Biochemist: The surface our minibinder covers is a strand and its neighbouring loops on a head decoration protein from Paracoccaceae.

The target's sequence is: MTTLSNDVLDAGLQEIRDAASPVLYLCSQEPTTYAEASSTYKLGTKASPTIGAQAPRTGGGRKIEIGTFTDGTVDATGTATHWALVDGATSRLLATLPVPAPQAVTSGNPLSLTSAIEIGFSPAA

The 92-residue binder starts as: GYSLDSSSPFNANFKDKDGKTNYVFSQDDDVEIPFDVDEDKVYQVTINTASGEELTATLKVDETAILRDKSDKGKVYEVTLTKDGFLIKRIQ

How do they fit together?

Structural biologist: The structures and the changes in binding all come from computation, not measurement. The binder's second strand pairs with the target's, with backbone hydrogen bonds from binder Y23 and F25 to target P110, S112 and T114. Both rings rest on largely hydrophobic surface, while binder P9 and N11 meet the target loop around P100.

Biochemist: For the first step, what is your best estimate: does V31T strengthen, weaken or preserve binding?

Structural biologist: It strengthens it, by this estimate. Valine, on the binder's third strand, simply leans against target T114. Threonine keeps that contact and adds hydrogen bonds to the side chain and backbone of T114. A similarly shaped residue with a hydroxyl probably suits this polar neighbour better. The V31T design becomes the current lead.

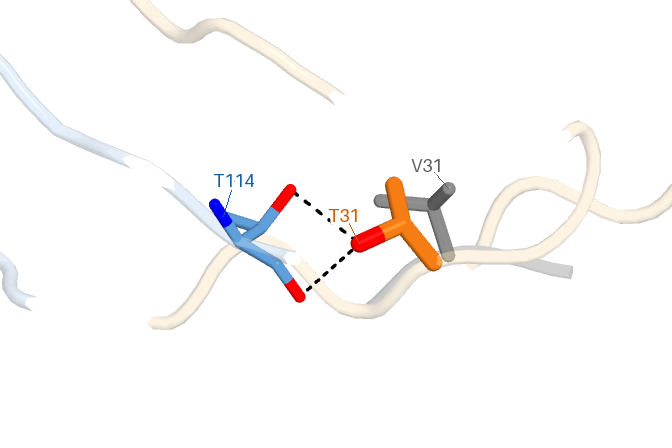
V31T beside target T114, with the old side chain in gray, the new one in orange and the target in blue. Dashes in these pictures mark polar contacts in a single prediction; the text counts only contacts that most of the models share.

Biochemist: Does it bind better with E32K?

Structural biologist: No, the prediction is about the same. Either side chain only grazes target T114, which may be why reversing the charge matters so little. The current lead keeps E32.

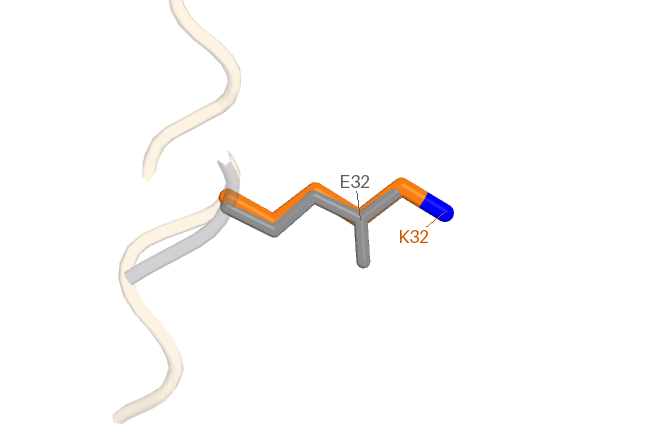
E32K, with no target residue near enough to be drawn.

Biochemist: Does the F25L variant lose affinity?

Structural biologist: Yes, a great deal of predicted affinity is lost. The phenylalanine nestles among target L26, W83, V99, Q103 and L111. Leucine keeps the strand pairing but, of that group, reaches only W83 and V99, so it seems too small for the site. New contacts at the binder's N-terminus do not compensate, and F25 stays.

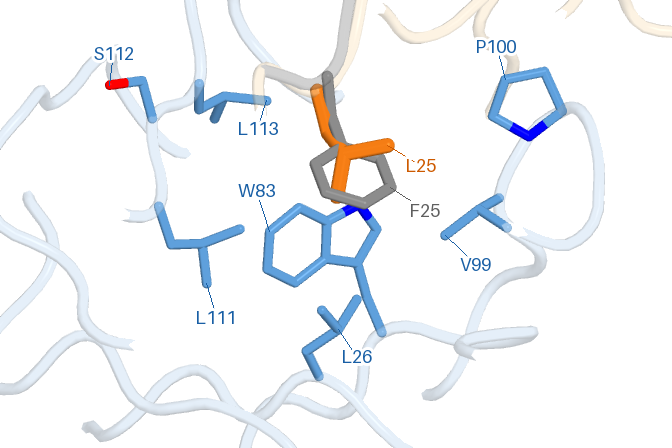
F25L among target L26, W83, V99 and L111.

Biochemist: Is I33H an improvement over the current lead?

Structural biologist: No, it is modelled as a large setback and is dropped. Isoleucine, on the third strand, hardly reaches target T114, whereas histidine rests against it, so the contacts don't explain the loss. Perhaps the binder's own fold needs a hydrophobic side chain here.

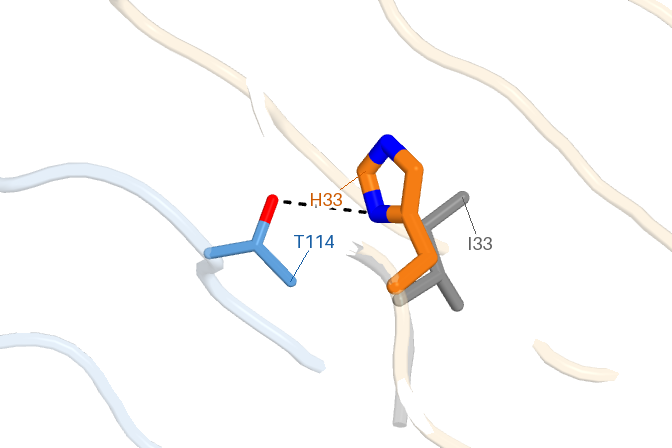
I33H next to target T114.

Biochemist: After G1P and F25L together, how well does it bind?

Structural biologist: Much less well, the prediction says. The N-terminal glycine only skims the target, and proline gains a backbone hydrogen bond with target A124. But leucine again gives up target L26, Q103 and L111. Since F25L alone does comparable harm, it is the likely cause. Neither substitution is kept.

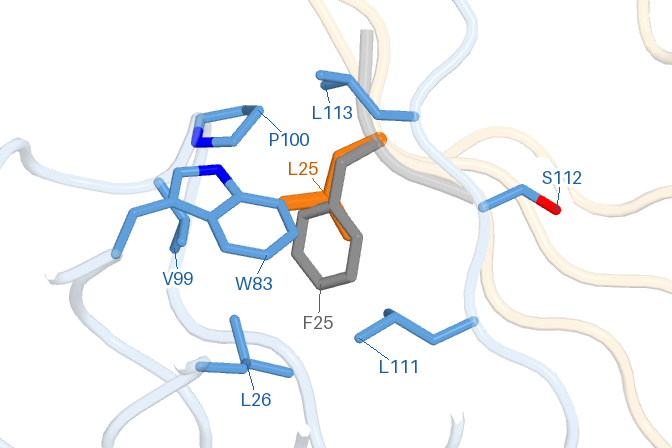
F25L with target L26, W83, V99, P100 and L111 around it.

Biochemist: Would you expect F10W to strengthen, weaken or preserve binding?

Structural biologist: To weaken it, by this estimate. F10, on the binder's first strand, brushes target P100. Tryptophan finds no lasting contact, and neighbouring binder N11 stops resting on P100. The bulkier ring may disturb how this strand meets the loop, so F10 remains.

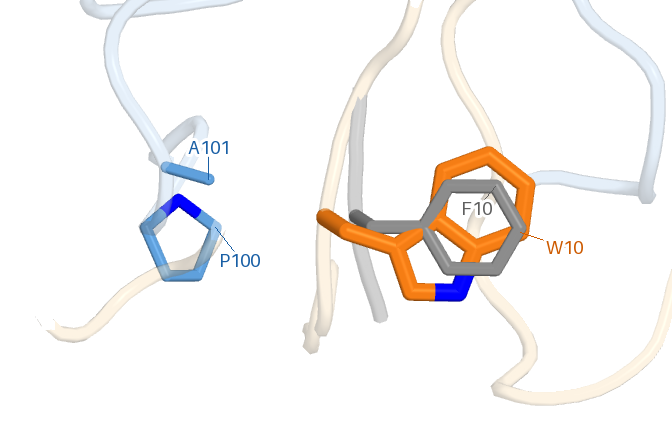
F10W near target P100 and A101.

Biochemist: Is binding any better with S3E?

Structural biologist: No, it is computed to be about the same. This serine in the N-terminal loop lies at the fringe of target R57 and G120. Glutamate makes no steady contact, so no salt bridge to that arginine takes hold. The current lead is unchanged.

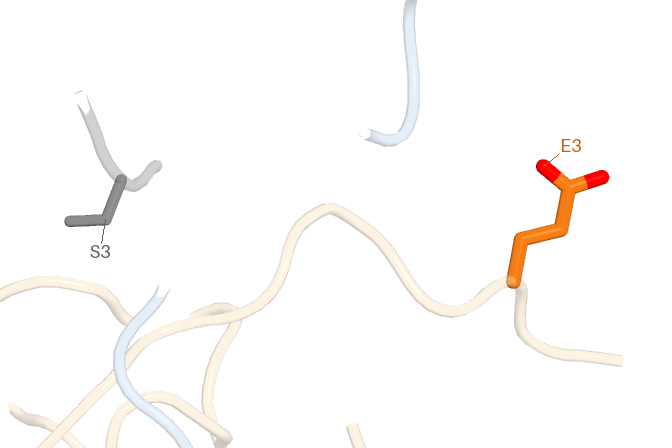
S3E, with the old binder laid onto the new pose and no target residue close enough to show.

Biochemist: Does S26V cost affinity?

Structural biologist: No, it gains predicted affinity. Both residues only skirt target P100, T114 and S115, but adjacent binder Q27 now settles against target P100, S115 and A116, although some contacts elsewhere are lost. Valine favours an extended backbone, so it may steady this end of the second strand. S26V joins V31T in the current lead.

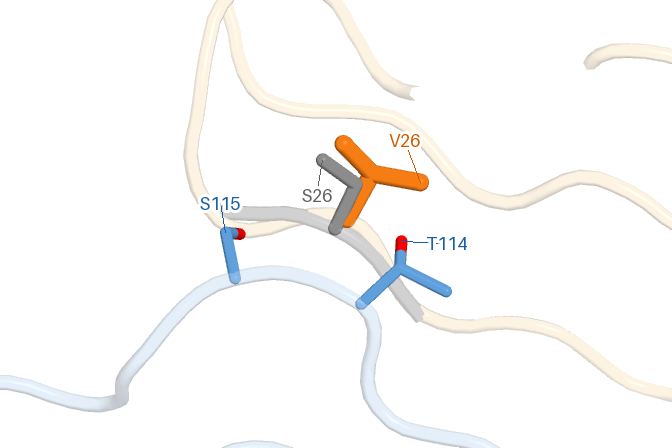
S26V alongside target T114 and S115.

Biochemist: Does F25Y improve on that design?

Structural biologist: No, the model puts it behind. Tyrosine keeps most of the ring's packing and hydrogen-bonds to target Q103, while binder Q27 loses target P100. I infer that fitting a hydroxyl into this mostly hydrophobic site costs more than the bond returns. Phenylalanine is retained.

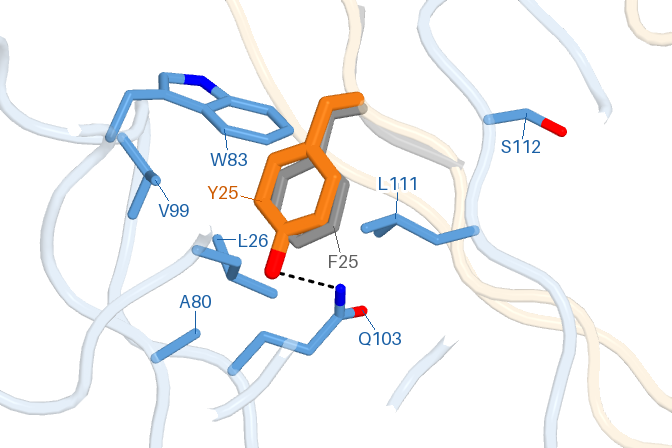
F25Y amid target L26, A80, W83, V99, Q103 and L111.

Biochemist: How well does it bind after N11H with N48Y?

Structural biologist: Far less well, according to the prediction. Histidine keeps the asparagine's hydrogen bond to the backbone of target A101 and adds one to Q103, but leaves P100. On the binder's fourth strand, N48 lightly touches target A101 and Q103, while tyrosine holds no stable contact. The pose also shifts, and binder P9 and Q27 come away from P100. I cannot separate the two substitutions, and both are discarded.

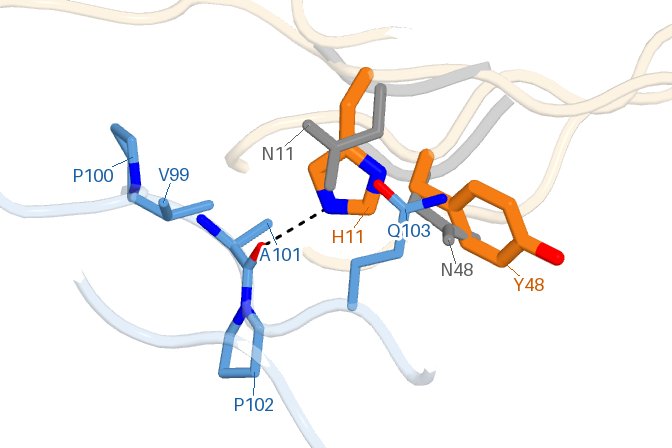
N11H and N48Y with the target stretch from V99 to Q103.

Biochemist: What is your estimate for P9L: stronger, weaker or unchanged?

Structural biologist: Much weaker, by this estimate. Proline and leucine both lie against target P100, so the contacts offer little explanation. Proline's rigid ring may hold this binder loop in shape. P9 stays.

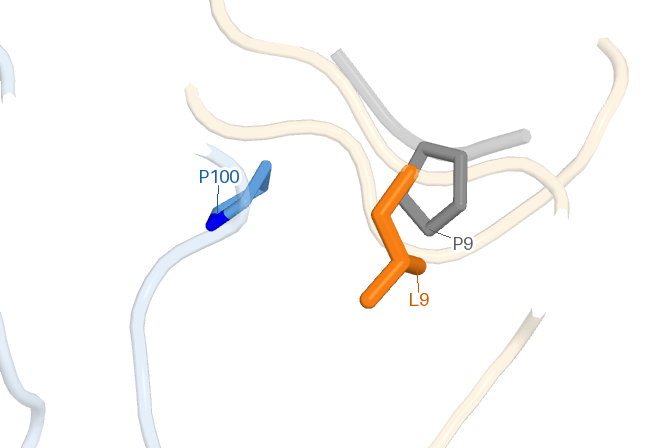
P9L beside target P100.

Biochemist: Does V26G make it bind better?

Structural biologist: No, it is predicted to bind far worse. Glycine makes backbone hydrogen bonds with target S115 that valine lacks, yet binder P9 and Q27 lose target P100, and binder N11 loses its packing on target Q103. A flexible glycine plausibly loosens the strand and its surroundings. The current lead keeps valine.

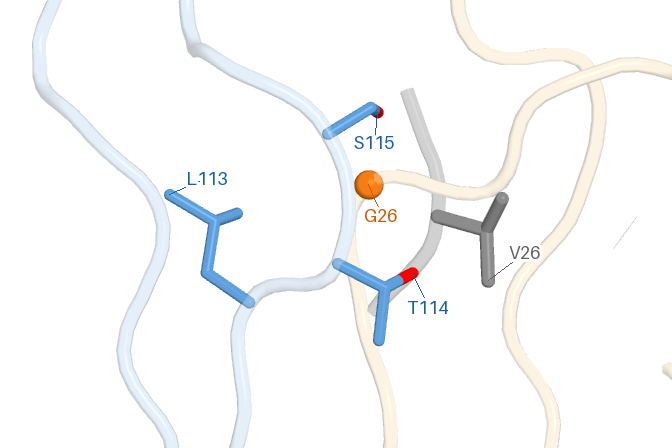
V26G near target L113, T114 and S115.

Biochemist: Is affinity lost with Y2P plus N48K?

Structural biologist: No, modelled affinity rises. Neither tyrosine nor proline at binder position 2 has a steady partner on the target. Lysine reaches further than asparagine, lying against target A101 and hydrogen-bonding to the backbone of P102. Binder N11 also gains a hydrogen bond to target Q103. The lysine's contacts are suggestive, but this step isolates neither substitution. Both enter the current lead.

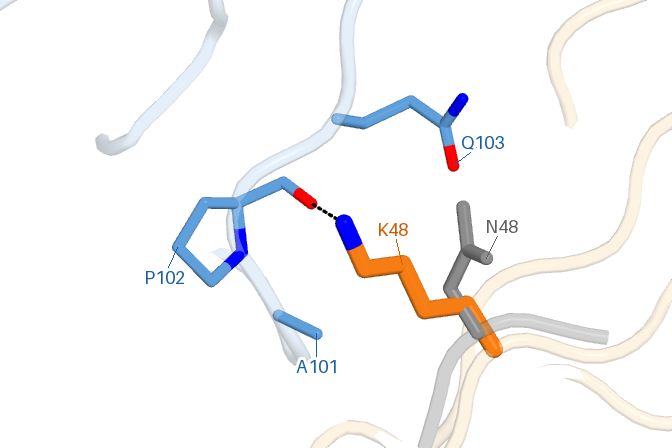
N48K by target A101, P102 and Q103.

Biochemist: Is D5N with N22I an improvement on the current lead?

Structural biologist: No, it is predicted to fall behind. In the N-terminal loop, asparagine touches target E118, where aspartate has no regular contact. On the second strand, isoleucine sits on target P110 just as asparagine does. These contacts don't account for the decline or show which substitution causes it. Neither carries forward.

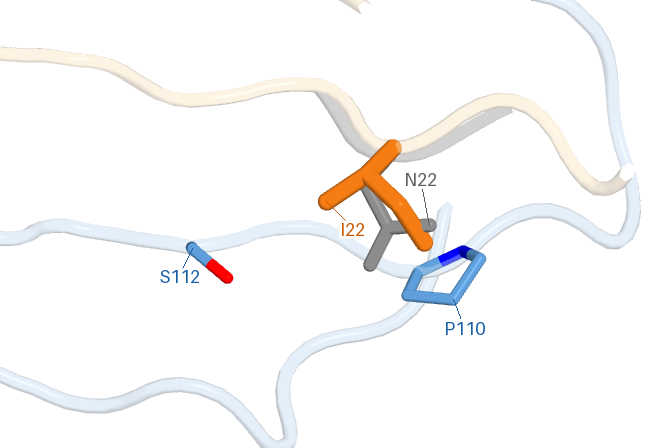
N22I next to target P110 and S112.

Biochemist: After N11D, how well does it bind?

Structural biologist: Less well than before, as modelled. Asparagine rests on target P100 and hydrogen-bonds to Q103 and the A101 backbone. Aspartate still touches A101 and Q103 but loses those bonds, and binder K48 slips off A101. The loop probably prefers a hydrogen-bond donor, which a carboxylate is not, though the earlier histidine pair suggests that keeping those bonds is no guarantee. N11 is kept.

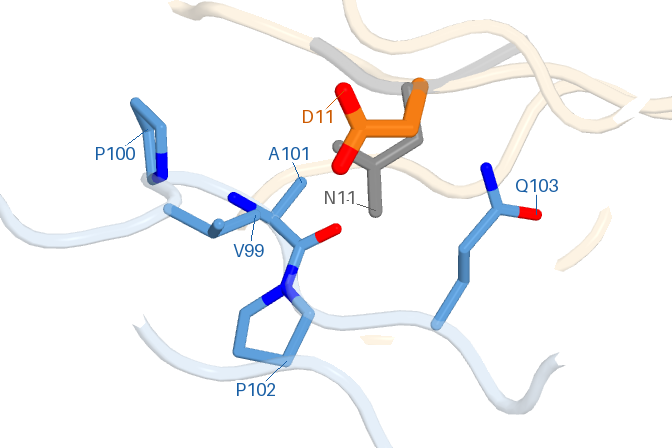
N11D against target P100, A101 and Q103.

Biochemist: By your estimate, does V26A strengthen, weaken or preserve binding?

Structural biologist: It is expected to weaken it. Alanine has as little direct contact as valine, and binder Q27 gains packing, but binder F25 loses target P100 and binder N11 loses its bond to target Q103. Valine's advantage over serine, glycine and alanine fits a role in supporting the strand, and it stays.

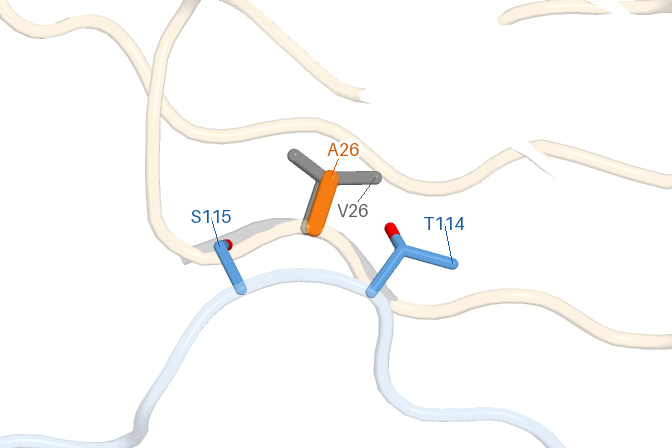
V26A beside target T114 and S115.

Biochemist: Does it bind better with D5E?

Structural biologist: No, the computed binding is about the same. Neither acidic side chain engages the target consistently from this loop, so the extra length seems immaterial. D5 remains.

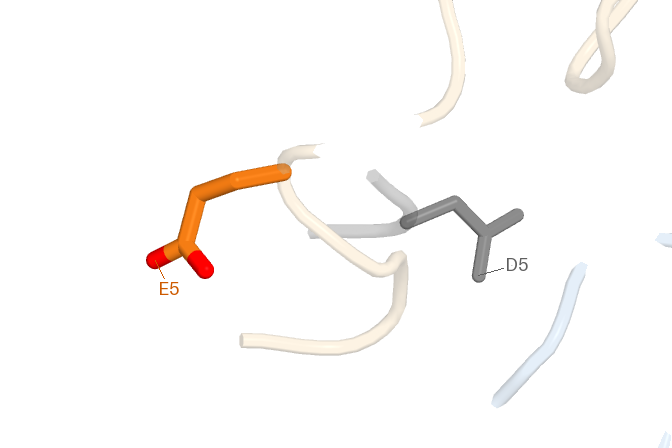
D5E, with the old binder overlaid on the new pose and no target residue within drawing range.

Biochemist: Which design comes out best overall?

Structural biologist: The one carrying Y2P, S26V, V31T and N48K. It is predicted to bind far better than the start, and its interface is modelled with confidence.

Its sequence is: GPSLDSSSPFNANFKDKDGKTNYVFVQDDDTEIPFDVDEDKVYQVTIKTASGEELTATLKVDETAILRDKSDKGKVYEVTLTKDGFLIKRIQ

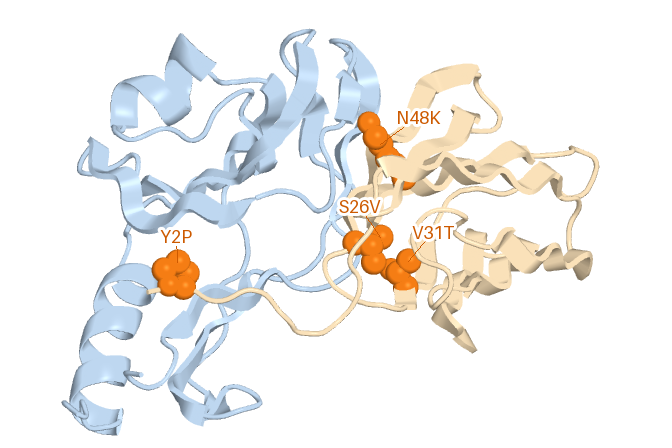
The final complex, with the target in pale blue, the binder in pale orange and the side chains that differ from the start as orange spheres.

Biochemist: So what does this target want from a binder?

Structural biologist: The predictions favour a strand paired along target P110 to T114, carrying aromatic side chains. Binder Y23, never varied here, covers target V74, Q103 and V105. At binder position 25, phenylalanine suits the hydrophobic site around target W83 and V99 better than leucine or tyrosine.

Around that core, they favour hydrogen-bond donors: binder T31 for target T114, binder N11 for target A101 and Q103, and possibly binder K48 for the target P102 backbone, though its gain appears only together with Y2P.

They also favour keeping binder P9, F10, V26 and I33, which probably help shape the binding surface. Avoid small or flexible residues at 26, leucine at 9, tryptophan at 10, aspartate at 11 and histidine at 33. Single substitutions at the peripheral binder positions 3, 5 and 32 make little difference, and an added contact does not by itself mean better predicted binding.